Client: Which surface of the target, a DUF1971 domain-containing protein, does this nanobody cover?

Target sequence: MNQKDCLALPPGAQAYKRTPVFTQDTVPAGLLRDHVTREGTWALIHVLEGVVRYRVPGLDVEQDLHPAAAPGVVLPQMPHSVQPVGAVRFFVEFYALQPQEQAGRPGLPSTGLVE

Starting nanobody: EVQLVESGGGVVQPGGSLRLSCAASGFTFSDHAMHWVRQAPGKGPEWVSSILSNGGTTLYADSVKGRFTISRDNSKNTLYLQMNSLRPEDTALYYCARTIAIDGFYSLNPEDFDYSSQGTLVTVSS

Folding the sequences together gives this model.
């Protein structure tokens, strides 16, 4: 119950990719609208500066993410969006239980990877 | 090469039904969310419906909710749209689309689609 009363990564999930740091001016427009991860991909939204409003309509969740808060948790294939509240710096870190199978499938454009 | 080829359009009276199909090739269909978009004459594109890669989550525009059903058969690389209770306002060119991916994200908004079919005309008139 307590491990599921907020969004959480599954045990054993491993980080395999992260985005560049985005600002309110560089965040891809597609992330400001409802979007999903592929099956088997979780993510953490890490806010370094400012506030990012994180919405998950299917769970009736609206959460302001900021540097002192835990990262936002993205579930696989769950529609969600982010909205900068003023000036921000944030990045997204992707997780999988089988990270080799999730990395870089053909036909997906690569955004810059921090690492 | 990515190809999306749709079929099933035509002329139907108000209250009628049509089923659209979209055959996909040139990419791993089961890895992608898929969408139906329509464009009425003289109007911009209007998102109609989306289905996530596993088929478990479907999304609909308010204007079609309860009347249209999106589905997919990943074993046949085919996307479907069942359109029931059609109205004259549903007259449009209907096309299927694949979302551009951003490091494992897929947008559900037509402004972010990277490949679309040419479209099939649906005309609803008395």
């Amino acid at each position: 119950m307590n491990q599921k009363d907020c969004l959480a990564l599954p045990p054993g999930a491993q980080a395999y990719k992260r985005t560049p740091v985005f600002t309110q001016d560089t965040v891809p427009a597609g992330l400001l609208r409802d979007h999903v991860t592929r099956e088997g991909t979780w993510a953490l939204i890490h806010v370094l500066e400012g506030v990012v409003r994180y919405r998950v309509p299917g769970l009736d969740v609206e959460q302001d993410l900021h540097p002192a808060a835990a990262p936002g948790v993205v579930l696989p294939q769950m529609p969600h969006s982010v909205q900068p509240v003023g000036a921000v710096r944030f990045f997204v870190e992707f997780y999988a239980l089988q990270p080799q199978e999730q990395a870089g499938r053909p036909g997906l454009p690569s955004t810059g990877l921090v690492e | 090469e990515v190809q999306l080829v749709e079929s099933g359009g035509g002329v139907v009276q108000p209250g009628g039904s049509l089923r659209l199909s979209c055959a996909a090739s040139g990419f791993t269909f089961s890895d992608h969310a898929m969408h139906w978009v329509r464009q009425a004459p003289g109007k911009g594109p209007e998102w109609v419906s989306s289905i996530l890669s596993n088929g478990g989550t479907t999304l609909y525009a308010d204007s079609v909710k309860g009347r249209f059903t999106i589905s997919r058969d990943n074993s046949k690389n085919t996307l479907y749209l069942q359109m029931n209770s059609l109205r004259p306002e549903d007259t449009a060119l209907y096309y299927c689309a694949r979302t551009i991916a951003i490091d494992g994200f897929y947008s559900l908004n037509p402004e972010d689609f990277d490949y679309s079919s040419q479209g099939t005309l649906v005309t609803v008139s008395s």

Consultant: It covers a patch of strands, loops and a short helix. Binder F105 sits among target L31, H35, T37, H80, V92 and F94. The neighboring binder backbone hydrogen-bonds to target D34, V36 and R38, while binder E111 and D112 form salt bridges with target R33. Numbering is sequential along each chain, without an antibody scheme. Every structure, gain, loss and tie here is computed rather than measured.

Client: For binding, is S107->L + D112->K an improvement or a regression from the start?

Consultant: A predicted regression. Binder S107 originally grazes target G30, D34 and H35, and binder D112 pairs with target R33. Lysine could repel that arginine, and leucine could crowd its neighbors, but this candidate cannot be placed reliably, so both explanations are inferences.

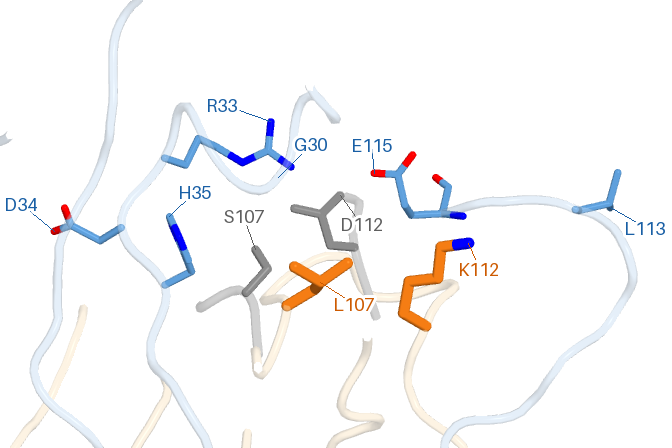
S107->L + D112->K near target G30, R33, D34 and H35, with old side chains gray, new ones orange and target residues blue. Each close-up shows one of several predicted models, with close polar atoms joined by dashes; a bond that most other predictions lack is treated as absent in the text.

Client: Does S107->F + D112->E improve or worsen binding?

Consultant: It worsens predicted binding, and the binder's position becomes uncertain. Glutamate preserves the charge that pairs with target R33, so the bulky ring replacing serine is a plausible culprit, although the longer acid may also fit poorly.

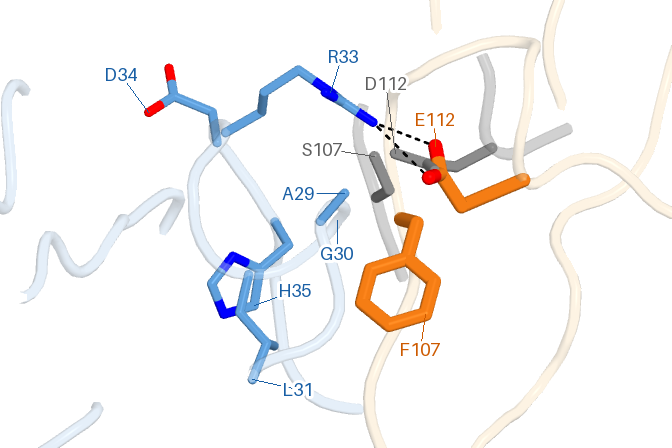
S107->F + D112->E beside target G30, R33, D34 and H35.

Client: What happens to affinity with T57->M + D103->Y?

Consultant: Predicted affinity falls. In the starting design, binder T57 brushes target Q77, while binder D103 contacts target F94 and forms a salt bridge with target K17. Tyrosine gives up that charge and methionine needs more room, but without a dependable structure, neither edit can take the blame alone.

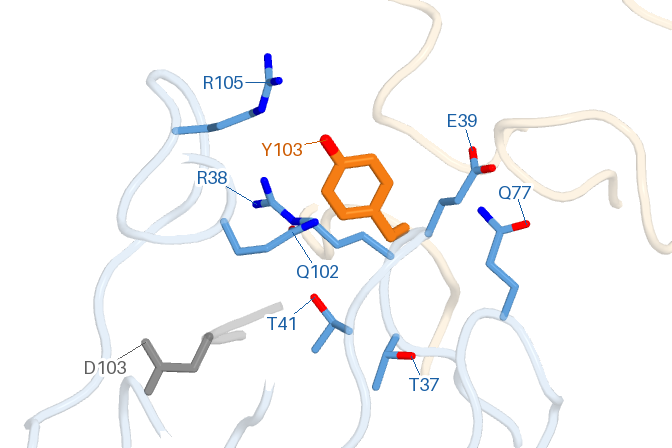
D103->Y, with the variant overlaid on the earlier design's pose, shown with target T37, R38, E39 and Q77.

Client: S53->D + T57->S: keep or toss?

Consultant: Keep; predicted binding improves greatly, making this the best design so far. Binder S57 hydrogen-bonds to the backbone of target E39 and rests against target Q77, which threonine only skimmed. Binder position 53 trades a faint contact with target E39 for one with target R38, whose positive charge may suit aspartate. Elsewhere, binder I102 gains target G30 and L31, while binder Y106 and L108 lose some packing. Either edit, or both, could drive the gain.

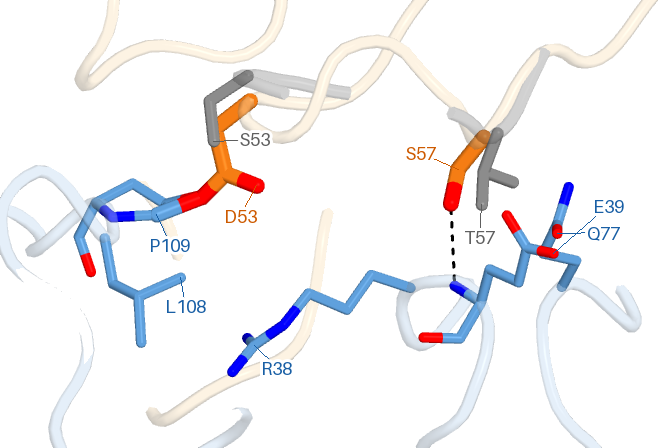
S53->D + T57->S near target R38, E39 and Q77, with the old binder overlaid on the new pose.

Client: Is R98->F + I102->T a step forward or back from that design?

Consultant: A step back in predicted binding. Binder I102 lies against target P28, G30 and L31, whereas threonine leaves them and just reaches target P109. A smaller, polar side chain probably suits that nonpolar patch less well. Binder position 98 makes no lasting target contact either way, though it could affect the loop's shape.

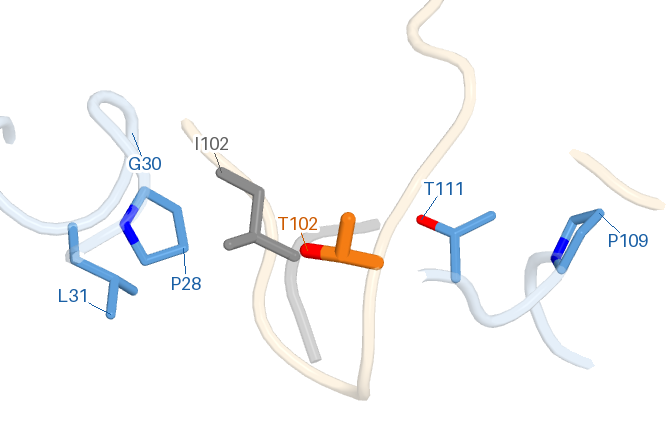
I102->T with target P28, G30, L31 and P109.

Client: Can you tell me whether F105->I helps or hurts binding?

Consultant: It hurts badly in the prediction. Isoleucine retains target L31, H35 and F94 but loses T37, H80 and V92, and binder I102 comes away from the target helix. Isoleucine branches close to the backbone, a shape that may fill this pocket poorly.

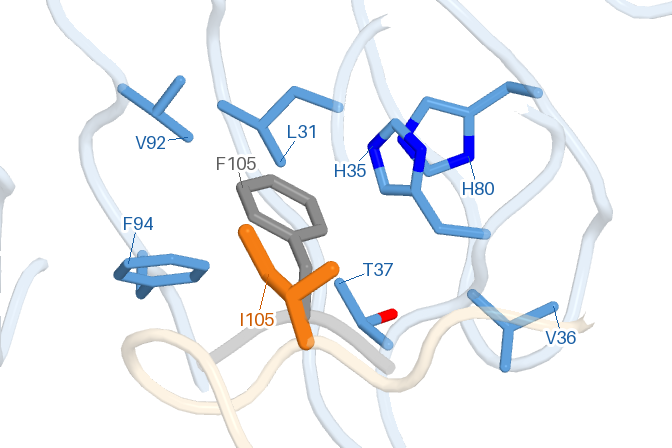
F105->I among target L31, H35, T37, H80, V92 and F94.

Client: How does affinity respond to E111->G?

Consultant: Computed affinity drops sharply. The salt bridge to target R33 disappears and the binder shifts: its I100 meets target P106, G107 and L108, while its I102 loses target P28 and G30. This suggests that the glutamate helps anchor the loop, which glycine may also loosen.

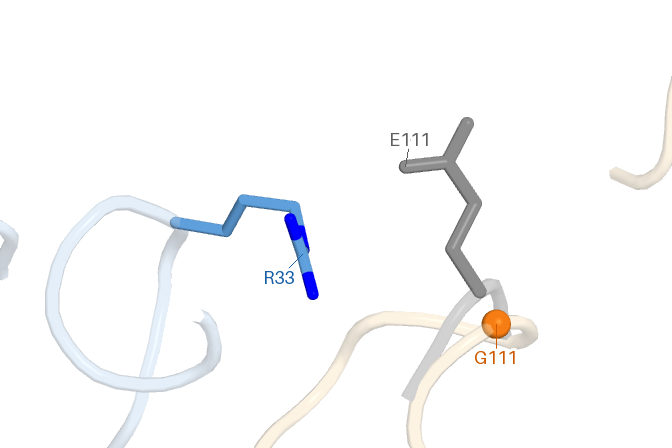
E111->G with target R33.

Client: Should I keep or toss I100->N?

Consultant: Toss; modelled binding worsens. Neither side chain has a consistent partner on the target. Binder D31 loses its contact with target G107, but the contacts do not really explain the decline.

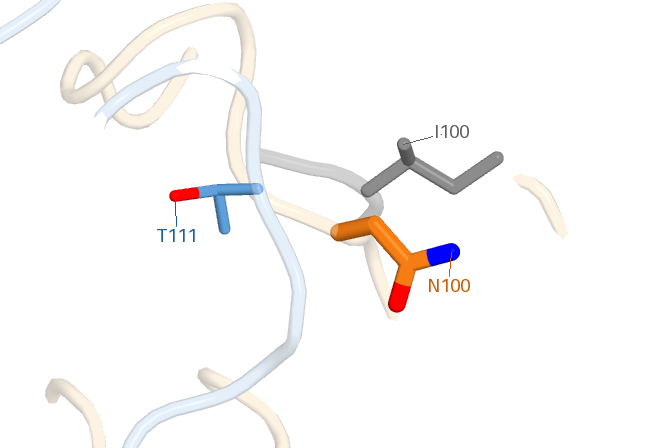
I100->N with target T111.

Client: Is G56->A + Y106->K an improvement or a regression against the best design so far?

Consultant: A large predicted regression. Before the edits, binder G56 lightly meets target E39, and binder Y106 shares a backbone hydrogen bond with target V36. Afterwards, no trustworthy arrangement emerges. Lysine might be unwelcome near target R38, or alanine might strain a turn that needs glycine's flexibility.

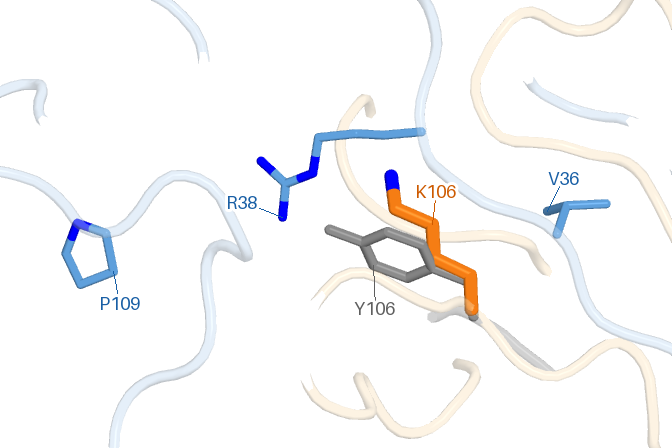
Y106->K near target V36, R38 and P109.

Client: Can you tell me whether I102->F + N109->S improves or worsens binding to the target?

Consultant: Neither; the prediction looks neutral, so these edits are left behind. Phenylalanine keeps target G30 and L31 and exchanges target P28 for T111. Serine touches target R33 as asparagine did, although binder E111 now contacts that arginine without a salt bridge. The gains and losses may offset each other.

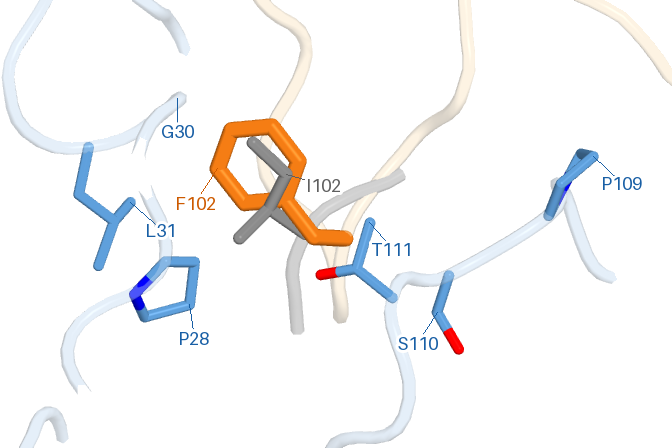
I102->F beside target P28, G30, L31 and T111.

Client: What does T28->R + N109->Q do to affinity?

Consultant: Expected affinity falls steeply. Binder position 28 has no stable target contact before or after, and glutamine still rests against target R33. Only the contact between binder D31 and target G107 is lost, leaving the size of the drop unexplained.

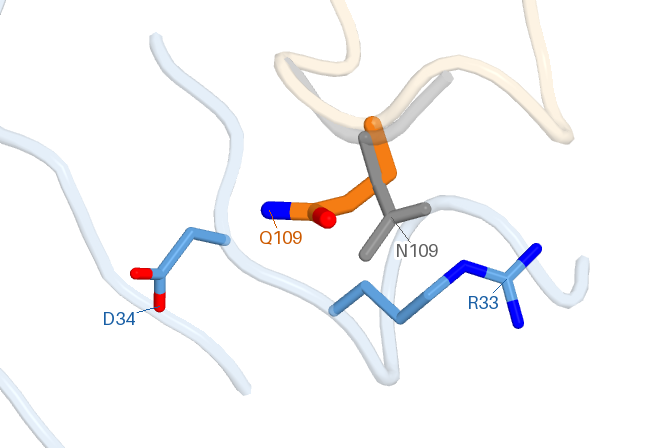
N109->Q next to target R33 and D34.

Client: T28->G + D53->I: keep or toss, binding-wise?

Consultant: Toss; predicted binding is far worse, with no reliable placement on the target. Isoleucine removes the negative charge that binder D53 holds near target R38, possibly costing an attraction. Binder T28 has no regular contact to lose, but glycine there could make its loop floppier.

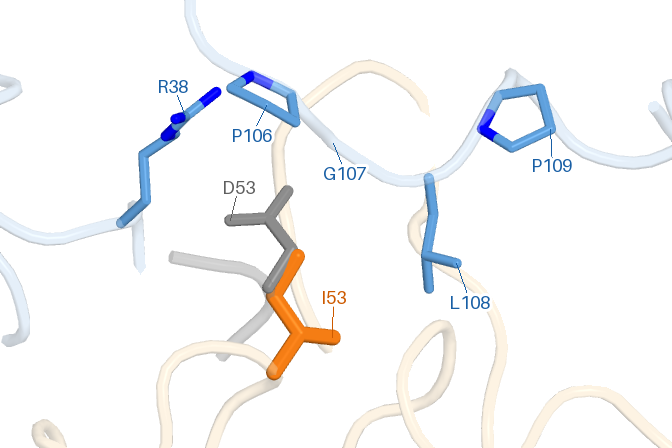
D53->I with target R38, P106, G107, L108 and P109.

Client: Is F105->L an advance or a setback?

Consultant: Neither; it is predicted to perform on par, and phenylalanine stays. Leucine holds target L31, H35, V92 and F94 while giving up T37 and H80. Unlike isoleucine, it still reaches target V92, suggesting that hydrophobic shape matters more here than an aromatic ring. Binder D31 again loses target G107, so that loss alone is a weak explanation for the earlier declines.

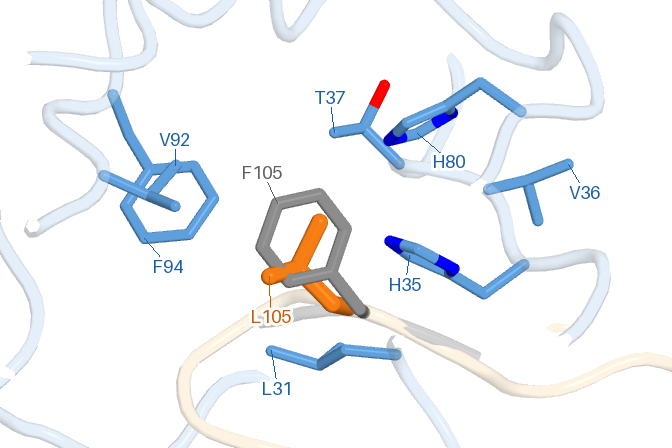
F105->L among target L31, H35, T37, H80, V92 and F94.

Client: Would I102->L + D114->F strengthen or weaken binding?

Consultant: Weaken it, according to the prediction. Leucine keeps target G30 and L31 but loses P28. Binder position 114 has no persistent target contact in either form, yet the salt bridge between binder E111 and target R33 disappears. An indirect effect on the loop is possible, though this candidate cannot separate the edits.

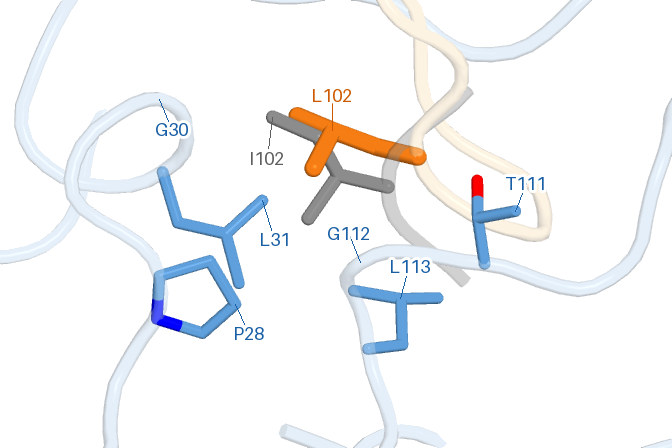
I102->L near target P28, G30 and L31.

Client: What happens to affinity when D103->Y is introduced alone?

Consultant: Predicted affinity rises, and this becomes the best design so far. In the design being edited, binder D103 rests only against target T19. Tyrosine spreads across target T19, P20, F22 and F94, and the residue makes a backbone hydrogen bond to target K17. The broad ring probably covers this largely nonpolar surface better. Its earlier poor showing may reflect the accompanying T57->M or the absence of S53->D + T57->S.

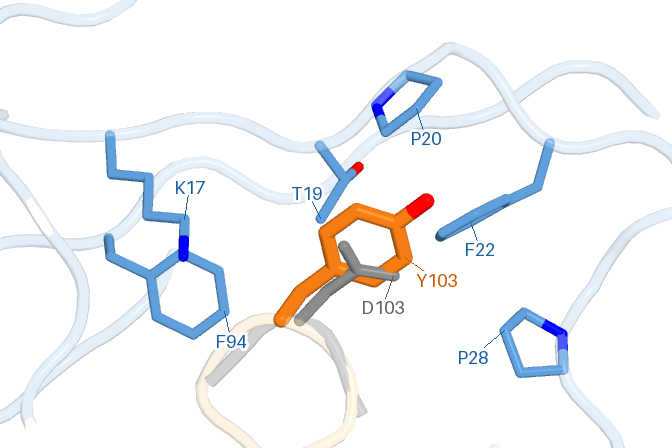
D103->Y with target K17, T19, P20, F22 and F94.

Client: And I100->K + I102->M, keep or toss?

Consultant: Keep; computed binding improves. Methionine retains target G30 and L31 but leaves target P28, which binder Y103 picks up while losing target F94. Binder N54 now contacts target R38, and binder Y106 hydrogen-bonds to it. Binder K100, like the isoleucine before it, has no settled target contact. The benefit may come from these surrounding adjustments, and cannot be assigned to either edit.

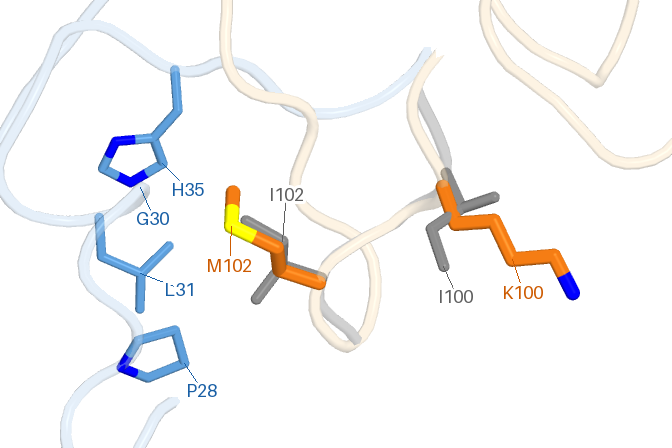
I100->K + I102->M with target P28, G30, L31 and H35.

Client: Which design comes out best overall?

Consultant: The one carrying S53->D + T57->S + I100->K + I102->M + D103->Y. Its predicted binding is far better than the starting design's, and its interface is modelled with confidence.

Its sequence: EVQLVESGGGVVQPGGSLRLSCAASGFTFSDHAMHWVRQAPGKGPEWVSSILDNGGSTLYADSVKGRFTISRDNSKNTLYLQMNSLRPEDTALYYCARTKAMYGFYSLNPEDFDYSSQGTLVTVSS

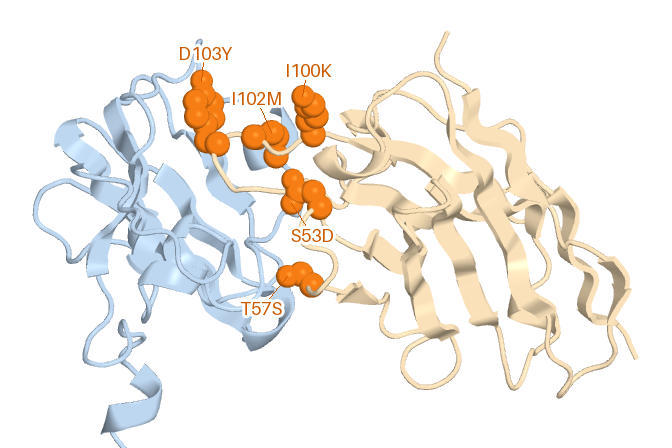
The whole final complex, with the target pale blue, the binder pale orange and side chains that differ from the start as orange spheres.

Client: So what does this target want from a binder?

Consultant: The predictions favor a hydrophobic center held by polar contacts. At binder position 105, phenylalanine or leucine suits the pocket around target L31, H35, V92 and F94. Tyrosine at binder 103 covers target T19, P20, F22 and P28, and a sizeable nonpolar residue at binder 102, methionine in the best design, meets the target helix. Binder Y106 and L108 pair their backbones with target V36 and D34.

Around that center, the favored design offers acids to the target's arginines: binder E111 and D112 form salt bridges with target R33, and binder D53 forms one with target R38. A small polar serine at binder 57 reaches the backbone of target E39.

The predictions argue against isoleucine at binder 105, glycine at 111 and asparagine at 100. More tentatively, because those edits come in pairs, they disfavor bulk at binder 107, lysine at 106 or 112, threonine at 102, glutamine at 109 and isoleucine at 53.